# Designing a minibinder for a Bacteroidales carbohydrate-binding domain-containing protein

The target is a carbohydrate-binding domain-containing protein from Bacteroidales.

Target sequence: MPDDWRSRIQQSLRSRCGHAPESLMQPEKKLQVPLLREAAEVETFGQPFSVDCVNWPADFPFAPSCAGHIGHTSDALVVNFRVSGPDLRAVNLSDDGRSWEDSACECFVQVPGSNEYYNFEVNPAGFLVAAHGPDVHHRTSIGPEAFARIRRICRVEGIGPITKPIEFRGGCWKWSVTLVIPWDIIGLNAAPGVLYGNFYKCGDKTAHPHFLSWAPIASPAPSFHLPEFFGELDFI

Starting binder: MKSNVEIEMKKNGDKIIIEIEVEGENRYMRFRGEFYVDDEEKLEVIEEMAELLEEIEEVEDEEEFEEYYEELKELIRKLL

A model of the two together, with the target as the first chain:
């Protein structure tokens, strides 16, 4: 592959300092993901995390508040996001649409040893883009049967469920989403011991385009499809 | 202060398509919806919204604009 962006970033860092950074290929962030009795417990008993790394501050300094909780049940991965900021955009009201253009939260996961990863990207109305593959250019949607099996619990303060396209700018918008993702959707029979992954906040067509991550990313331009920067999720 | 209000309303068969856009100094909102012509509850909300948008277009005071904008959000909530 002539343009291995992972290798290009490592070479760029090596050129600047005369040797490869020791931790570039190692997870820098870890979470212990607790077992929940049920998905509804995730905000109370889940492991908190923050999506607050501003990796490209020269061009994208804007950082709405984004945090969450992660846990699992015997049947599913449970990820909750909570967002506060001045922009609320939800105009993509179908699965496999363009949810990343809206106010969006993202969860990426990779099974150790796999050359593929899964991305789950959700807007405030609960619509998902979700796929798997080895990189940004070679992705396969999880498909409509899988979308139907992912539970999405969304709350937008002051408005309620979003069933029609809306966009608001200004003030302080608070919203949350919980995704309940059955293990077999990510190719597993049961909770794993470990996953690699990251969490993101973006909004490509919001009034303030932004790119935040839980685990830091060292690339010259915004990109989330970078498994070498995934952190480690230890299931307990 | 000045505000910009755009409203488009058209009939397509047995549906009414509404698109609105409101822009003030520190606020912006955009909404699009489709509603059946016989949905009397939604149409009453739409009528209230149209009257409110006329008020918003004429307002010069920022505090008054904010009050109308909050009313607009409540009407939008009823249409969602």
């Amino acid at each position: 592959m002539p343009d291995d962006w992972r290798s290009r970033i490592q070479q760029s860092l090596r050129s600047r300092c005369g040797h490869a950074p020791e931790s570039l290929m190692q997870p820098e962030k870890k979470l212990q993901v607790p077992l929940l009795r049920e998905a509804a417990e995730v905000e109370t008993f889940g492991q908190p995390f923050s999506v607050d790394c501003v990796n490209w501050p020269a061009d994208f300094p804007f950082a709405p508040s984004c945090a969450g909780h992660i846990g699992h049940t015997s049947d599913a991965l449970v990820v909750n996001f909570r967002v506060s900021g001045p922009d609320l955009r939800a105009v993509n009201l179908s699965d496999d649409g363009r949810s990343w253009e809206d106010s969006a939260c993202e969860c990426f996961v990779q099974v150790p040893g796999s050359n593929e990863y899964y991305n789950f990207e959700v807007n405030p109305a609960g619509f998902l883009v979700a796929a798997h593959g080895p990189d940004v250019h070679h992705r396969t949607s999880i498909g409509p049967e899988a979308f139907a099996r992912i539970r999405r619990i969304c709350r937008v303060e002051g408005i309620g469920p979003i069933t029609k396209p809306i966009e608001f700018r200004g003030g302080c918008w608070k919203w949350s989403v919980t995704l309940v993702i059955p293990w077999d959707i990510i190719g597993l029979n049961a909770a794993p011991g470990v996953l690699y992954g990251n969490f993101y906040k973006c909004g490509d067509k919001t009034a303030h385009p932004h790119f935040l991550s839980w685990a830091p990313i060292a690339s010259p331009a915004p990109s989330f499809h970078l498994p070498e920067f995934f952190g480690e999720l230890d299931f307990i | 202060m000045k505000s910009n209000v755009e409203i488009e309303m058209k009939k397509n068969g047995d549906k009414i398509i509404i698109e609105i856009e409101v822009e003030g100094e520190n606020r912006y909102m955009r909404f699009r919806g489709e509603f059946y012509v016989d949905d009397e509850e939604k149409l009453e909300v739409i009528e209230e919204m149209a009257e409110l948008l006329e008020e918003i277009e004429e307002v010069e005071d920022e505090e008054e604009f904010e009050e109308y904008y909050e009313e607009l959000k409540e009407l939008i909530r009823k249409l969602l």

Every structure and outcome described here is a computational prediction, not a measurement.

## 1. What does glutamate in place of the binder's Arg27 do?

Prediction: The candidate scores far below the starting sequence, which remains the parent sequence. Arg27 sits in a loop, resting against target Gly170 and hydrogen bonding to its backbone. With glutamate, no reliable complex emerges. A shorter, negative side chain cannot donate that bond, which may contribute.

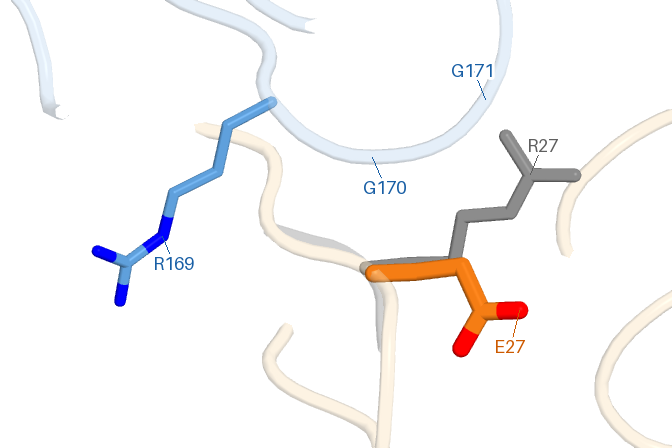
Glutamate (orange) in place of the binder's Arg27 (gray), with target Arg169, Gly170 and Gly171 (blue). Here and below, any dashes link polar atoms that lie close in one sampled model; only those that persist from model to model count as bonds in the text.

## 2. How does phenylalanine in place of the binder's Tyr69 fare?

Prediction: It scores above the parent sequence and takes over that role. Tyr69, in the second helix, only grazes target Phe168 and Arg169, whereas phenylalanine settles against Phe168. Removing the hydroxyl probably suits this hydrophobic neighbour. The backbone of binder Leu80 also gains a hydrogen bond to target Thr163.

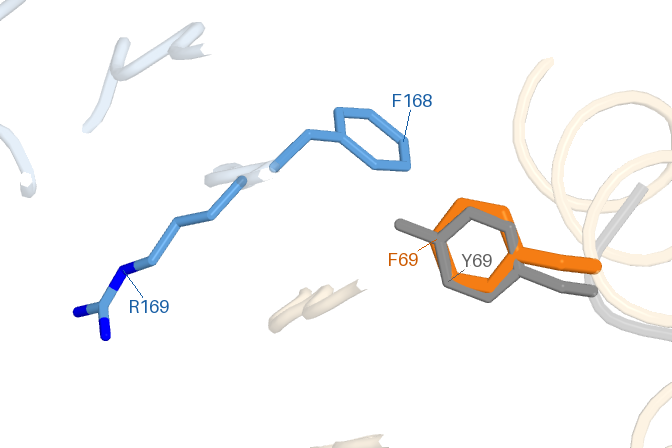
Phenylalanine in place of the binder's Tyr69, with target Phe168 and Arg169.

## 3. What happens with aspartate in place of the binder's Gly33?

Prediction: This replacement scores below the parent sequence and is dropped. Glycine, in the third strand, hardly meets target Lys164, while aspartate lies against it and forms a salt bridge. However, binder Phe35 loses its contact with that lysine, and binder Lys42 brings a like charge close to it. These costs may outweigh the new attraction.

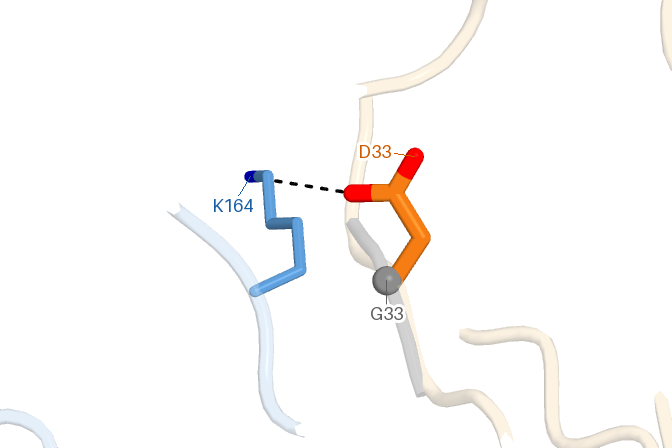
Aspartate in place of the binder's Gly33, with target Lys164.

## 4. What about aspartate in place of the binder's Phe31?

Prediction: The candidate scores far below the parent sequence and is discarded. Phe31, also in the third strand, nestles against target Lys164 and Ile166. The variant cannot be placed on the target with confidence. A small, charged side chain is probably a poor substitute for a ring covering nonpolar atoms.

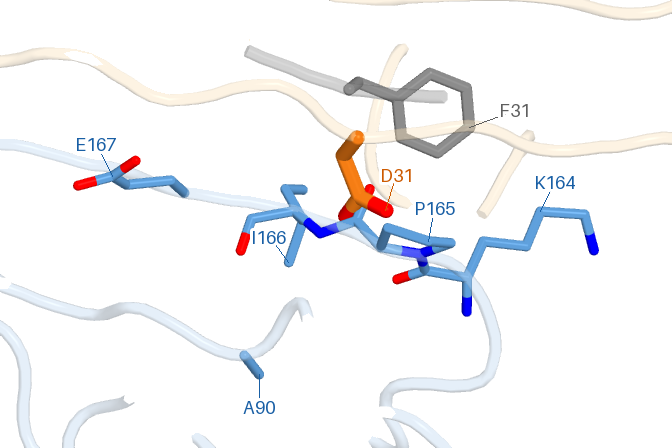
Aspartate in place of the binder's Phe31, overlaid on the earlier pose, with target Lys164, Pro165 and Ile166.

## 5. What comes of isoleucine in place of Val22 and aspartate in place of Asn26 in the binder?

Prediction: Together they score far below the parent sequence, and neither is kept. Val22, in the second strand, has no stable target contact, and the loop residue Asn26 only brushes target Arg169, Gly170 and Gly171. The candidate yields no dependable binding arrangement. These sparse contacts do not explain why, and neither replacement can be blamed alone.

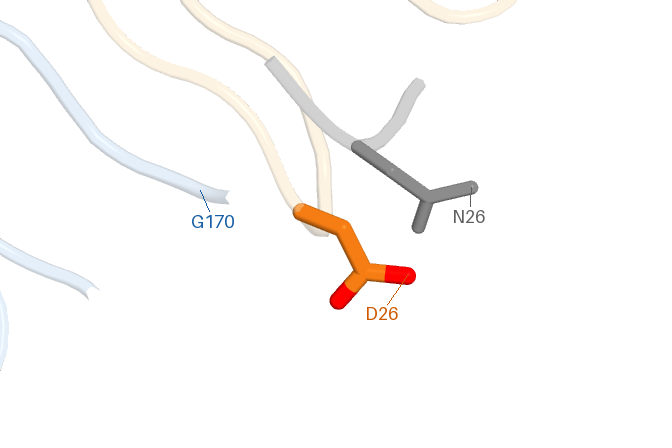
Aspartate in place of the binder's Asn26, overlaid on the earlier pose, with target Gly170.

## 6. How does the binder fare with valine in place of Lys73 and glutamine in place of Leu80?

Prediction: This pair scores above the parent sequence, and both are carried forward alongside Phe69. In the second helix, valine touches target Phe168 and Trp173 as lysine does, but brings no charge to these aromatic rings.

At the binder's tail, glutamine keeps the main-chain hydrogen bond to target Thr163. It trades leucine's packing against target Lys164 for hydrogen bonds to the backbone of both residues. Binder Arg27 also gains contact with target Gly171. Either replacement could be responsible for the gain.

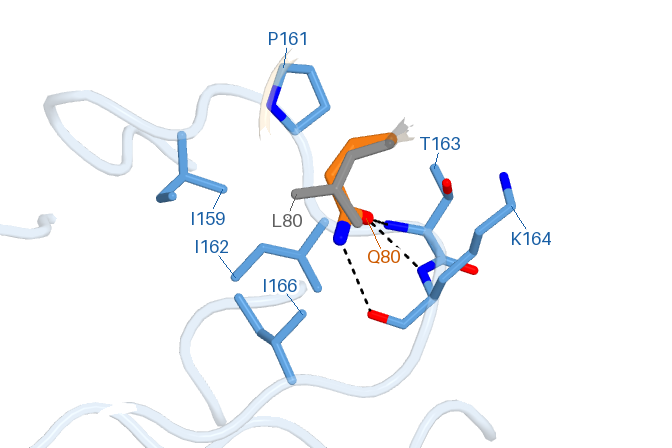
Glutamine in place of the binder's Leu80, with target residues including Thr163 and Lys164.

## 7. What do lysine in place of Arg30 and arginine in place of Glu44 do to the binder?

Prediction: The candidate scores about level with the parent sequence, which stays. Arg30, in the third strand, forms a salt bridge with target Glu167 but lies near the positive target Arg89. Lysine loses both the attraction and the repulsion, which may cancel, and retains the backbone hydrogen bond with Glu167. Position 44, in the first helix, makes no lasting target contact either way.

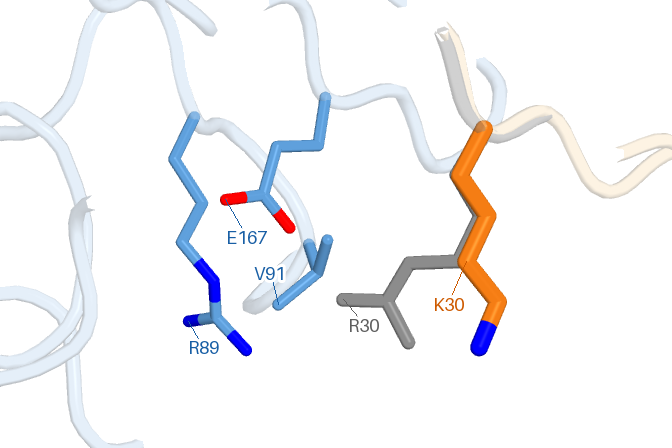
Lysine in place of the binder's Arg30, with target Arg89, Val91 and Glu167.

## 8. What if the binder has valine in place of Asn12 and methionine in place of Phe31?

Prediction: It scores about the same as the parent sequence, so neither is adopted. Position 12, in the first strand, has no consistent target contact before or after. Methionine covers target Lys164 and Ile166 as phenylalanine does. Given the aspartate result, this suggests that position 31 needs hydrophobic bulk more than a ring. Meanwhile, target Lys164 gains packing from binder Gln80 and loses its hydrogen bond to the backbone of binder Leu79.

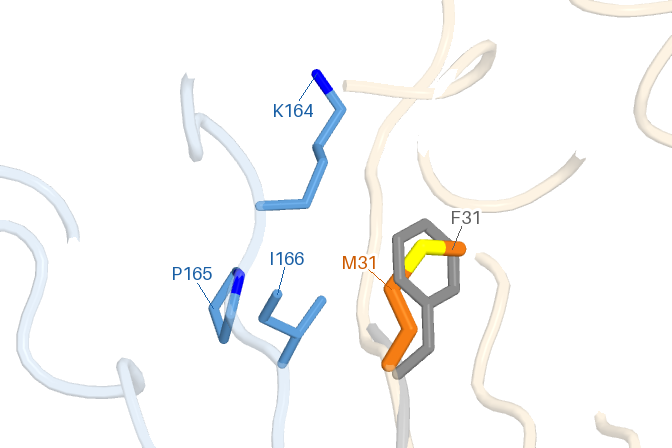
Methionine in place of the binder's Phe31, with target Lys164, Pro165 and Ile166.

## 9. How does glutamate in place of Arg27 fare in the current binder?

Prediction: The replacement scores below the parent sequence and is left behind. Arginine's hydrogen bond to target Gly170 and its packing against Gly170 and Gly171 give way to a faint touch on target Arg169. Binder Ile76 gains contact with target Ile166, apparently too little to compensate. The penalty is milder than in candidate 1, perhaps because the replacements adopted since then support the interface.

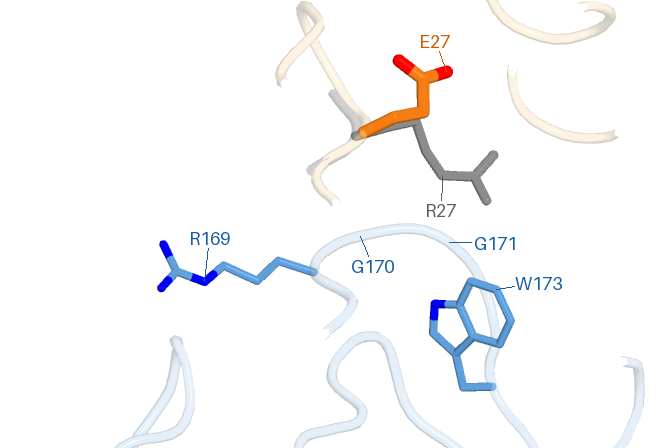
Glutamate in place of the binder's Arg27, with target Arg169, Gly170, Gly171 and Trp173.

## 10. What follows from lysine in place of Glu8 and valine in place of Ile76 in the binder?

Prediction: The two sequences score roughly alike, and the parent sequence stands. Neither side chain at position 8, in the first strand, steadily engages the target. At position 76, in the second helix, both isoleucine and valine just skim target Ile166 and Phe168, so trimming one carbon probably costs little.

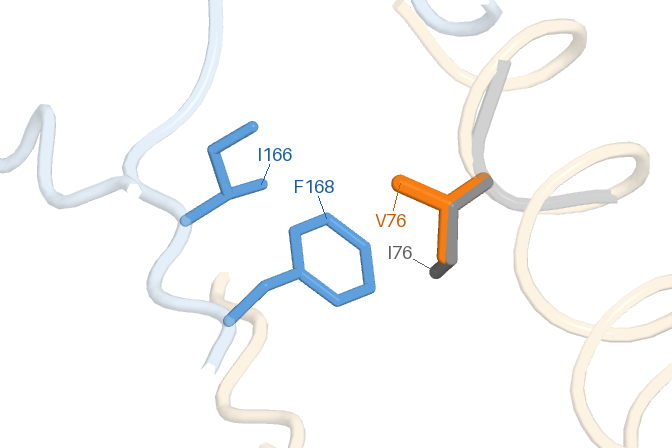
Valine in place of the binder's Ile76, with target Ile166 and Phe168.

## 11. What about a binder with lysine in place of both Glu8 and Arg30?

Prediction: This candidate scores on a par with the parent sequence and is not retained. Position 8 still has no regular partner on the target. Lys30 again keeps the backbone bond to target Glu167, while shedding the salt bridge and the close approach to target Arg89.

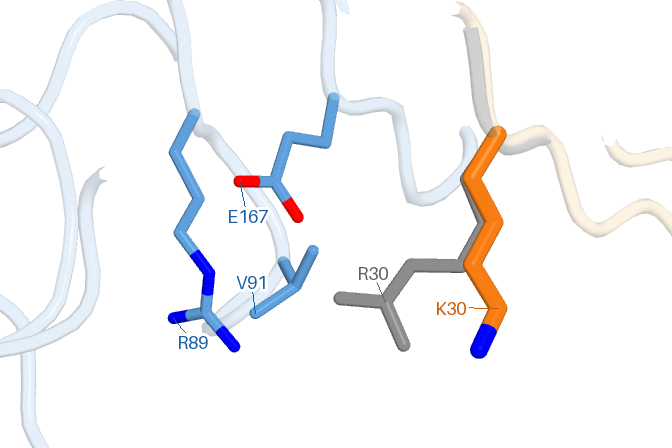
Lysine in place of the binder's Arg30, with target Arg89, Val91 and Glu167.

## 12. What does valine in place of the binder's Arg27 do?

Prediction: Valine scores below the parent sequence, so arginine stays. The short side chain makes only glancing contact with target Arg169, Gly170 and Gly171, and the hydrogen bond to Gly170 disappears. Binder Tyr28 also loses its packing against target Glu167. Since neutral and acidic replacements both fall short, arginine's reach and hydrogen bonding probably matter.

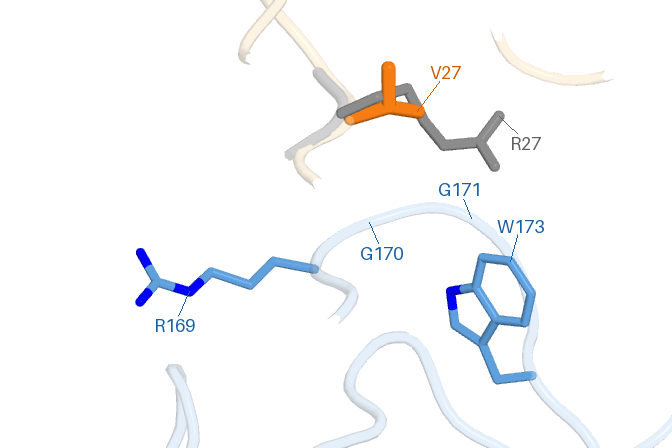
Valine in place of the binder's Arg27, with target Arg169, Gly170, Gly171 and Trp173.

## 13. How does lysine in place of the binder's Asn26 fare?

Prediction: It scores about even with the parent sequence and is set aside. Asparagine lightly touches target Arg169 and Gly170, and lysine adds only a similar brush with Gly171. The new charge appears to find no partner.

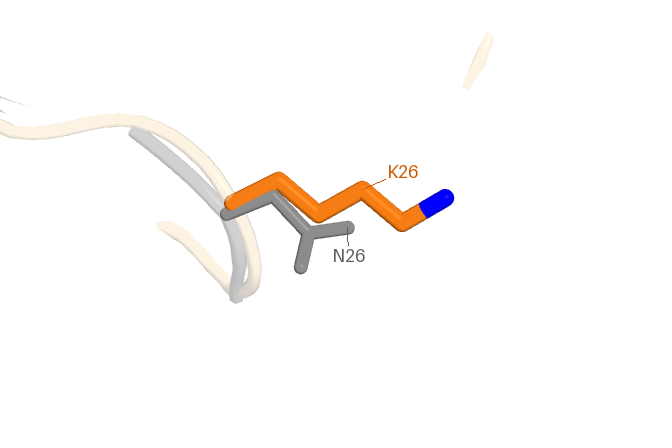
Lysine in place of the binder's Asn26, with no target residue near enough to draw.

## 14. What happens with lysine in place of the binder's Arg30 on its own?

Prediction: The candidate scores much the same as the parent sequence, which is kept. As in candidates 7 and 11, the backbone bond with target Glu167 survives, while the salt bridge and the nearby charge of target Arg89 both drop out. Backbone pairing may therefore matter more than which positive side chain sits here.

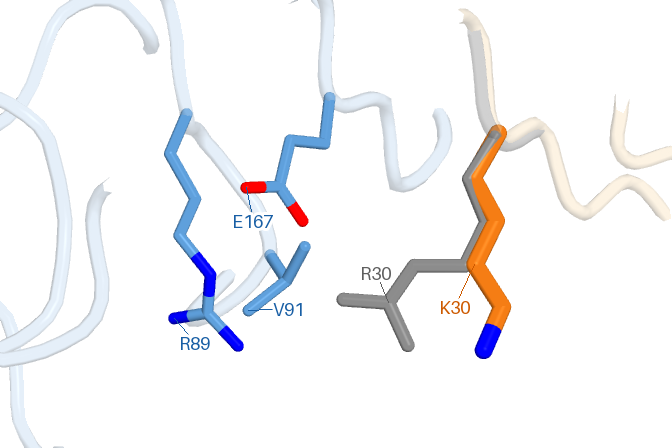
Lysine in place of the binder's Arg30, with target Arg89, Val91 and Glu167.

## 15. What if the binder carries leucine in place of Val73 and tyrosine in place of Leu79?

Prediction: The pair scores far below the parent sequence and is dropped. Both positions lie in the second helix. Leucine still meets target Phe168 and Trp173, while tyrosine leans on target Lys164 without Leu79's backbone hydrogen bond to it.

Binder Ile76 gains contact with target Phe168, and binder Gln80 bonds to the backbone of target Pro161. However, binder Phe31, Phe35 and Phe69 lose their packing against target Ile166, Lys164 and Phe168, respectively. Added bulk may shift the interface, though the two effects cannot be separated.

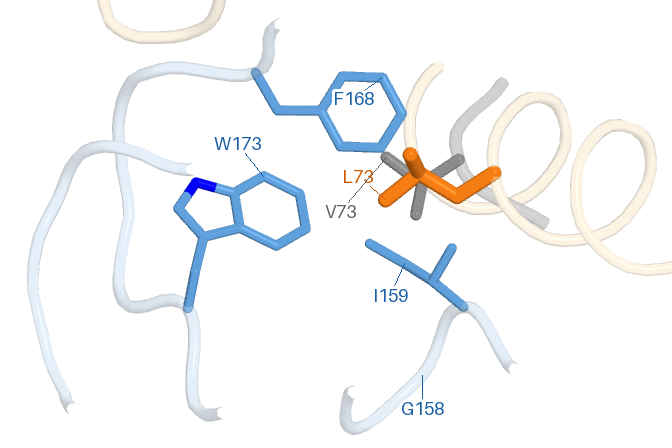
Leucine in place of the binder's Val73, with target Gly158, Ile159, Phe168 and Trp173.

## 16. What comes of tyrosine in place of Arg30 and arginine in place of Ile76 in the binder?

Prediction: Scoring far below the parent sequence, this candidate is also discarded. It gives no trustworthy complex to inspect. Tyrosine cannot reproduce the salt bridge with target Glu167, but lysine loses that without penalty. Tyrosine's bulk, or arginine's charge near the hydrophobic target Ile166 and Phe168, could be the cause.

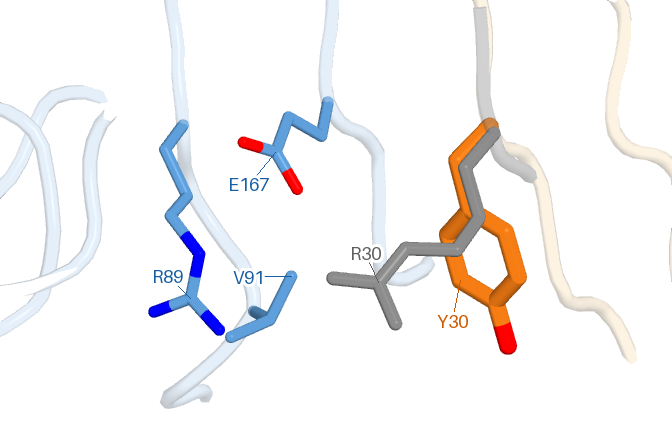
Tyrosine in place of the binder's Arg30, overlaid on the earlier pose, with target Arg89, Val91 and Glu167.

## What does this target want from a binder?

Candidate 6 is the best overall, carrying Phe69, Val73 and Gln80. It scores far above the starting binder, and its interface is predicted with confidence.

Final binder: MKSNVEIEMKKNGDKIIIEIEVEGENRYMRFRGEFYVDDEEKLEVIEEMAELLEEIEEVEDEEEFEEYFEELVELIRKLQ

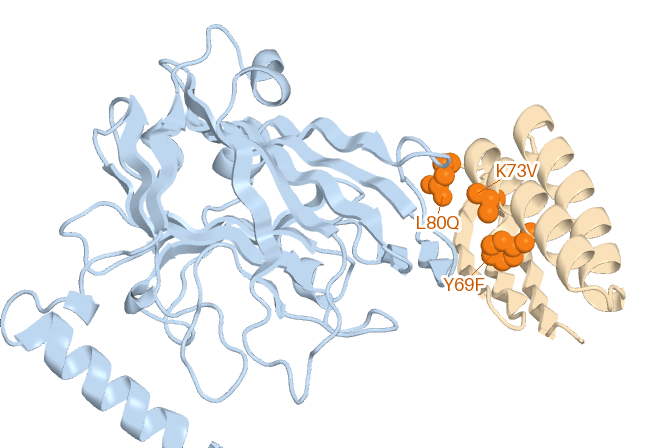
The final complex, with the target pale blue, the binder pale orange and side chains that differ from the start as orange spheres.

The predictions favor a binder strand whose backbone, at Tyr28, Arg30 and Arg32, pairs with target Arg169, Glu167 and Pro165. Lysine serves about equally well at position 30.

Around that strand, they favor hydrophobic side chains: binder Met29, Phe69 and Val73 against target Phe168, and phenylalanine or methionine at position 31 against target Lys164 and Ile166. At the edges, the preferred design uses long hydrogen-bonding side chains, with binder Arg27 reaching the target backbone at Gly170 and binder Gln80 reaching it at Thr163 and Lys164.

The predictions disfavor glutamate or valine at binder position 27 and aspartate at 31 or 33. The combinations Ile22 with Asp26, Leu73 with Tyr79, and Tyr30 with Arg76 also fare poorly. In these models, new contacts do not seem to pay when they displace the binder's existing aromatic packing.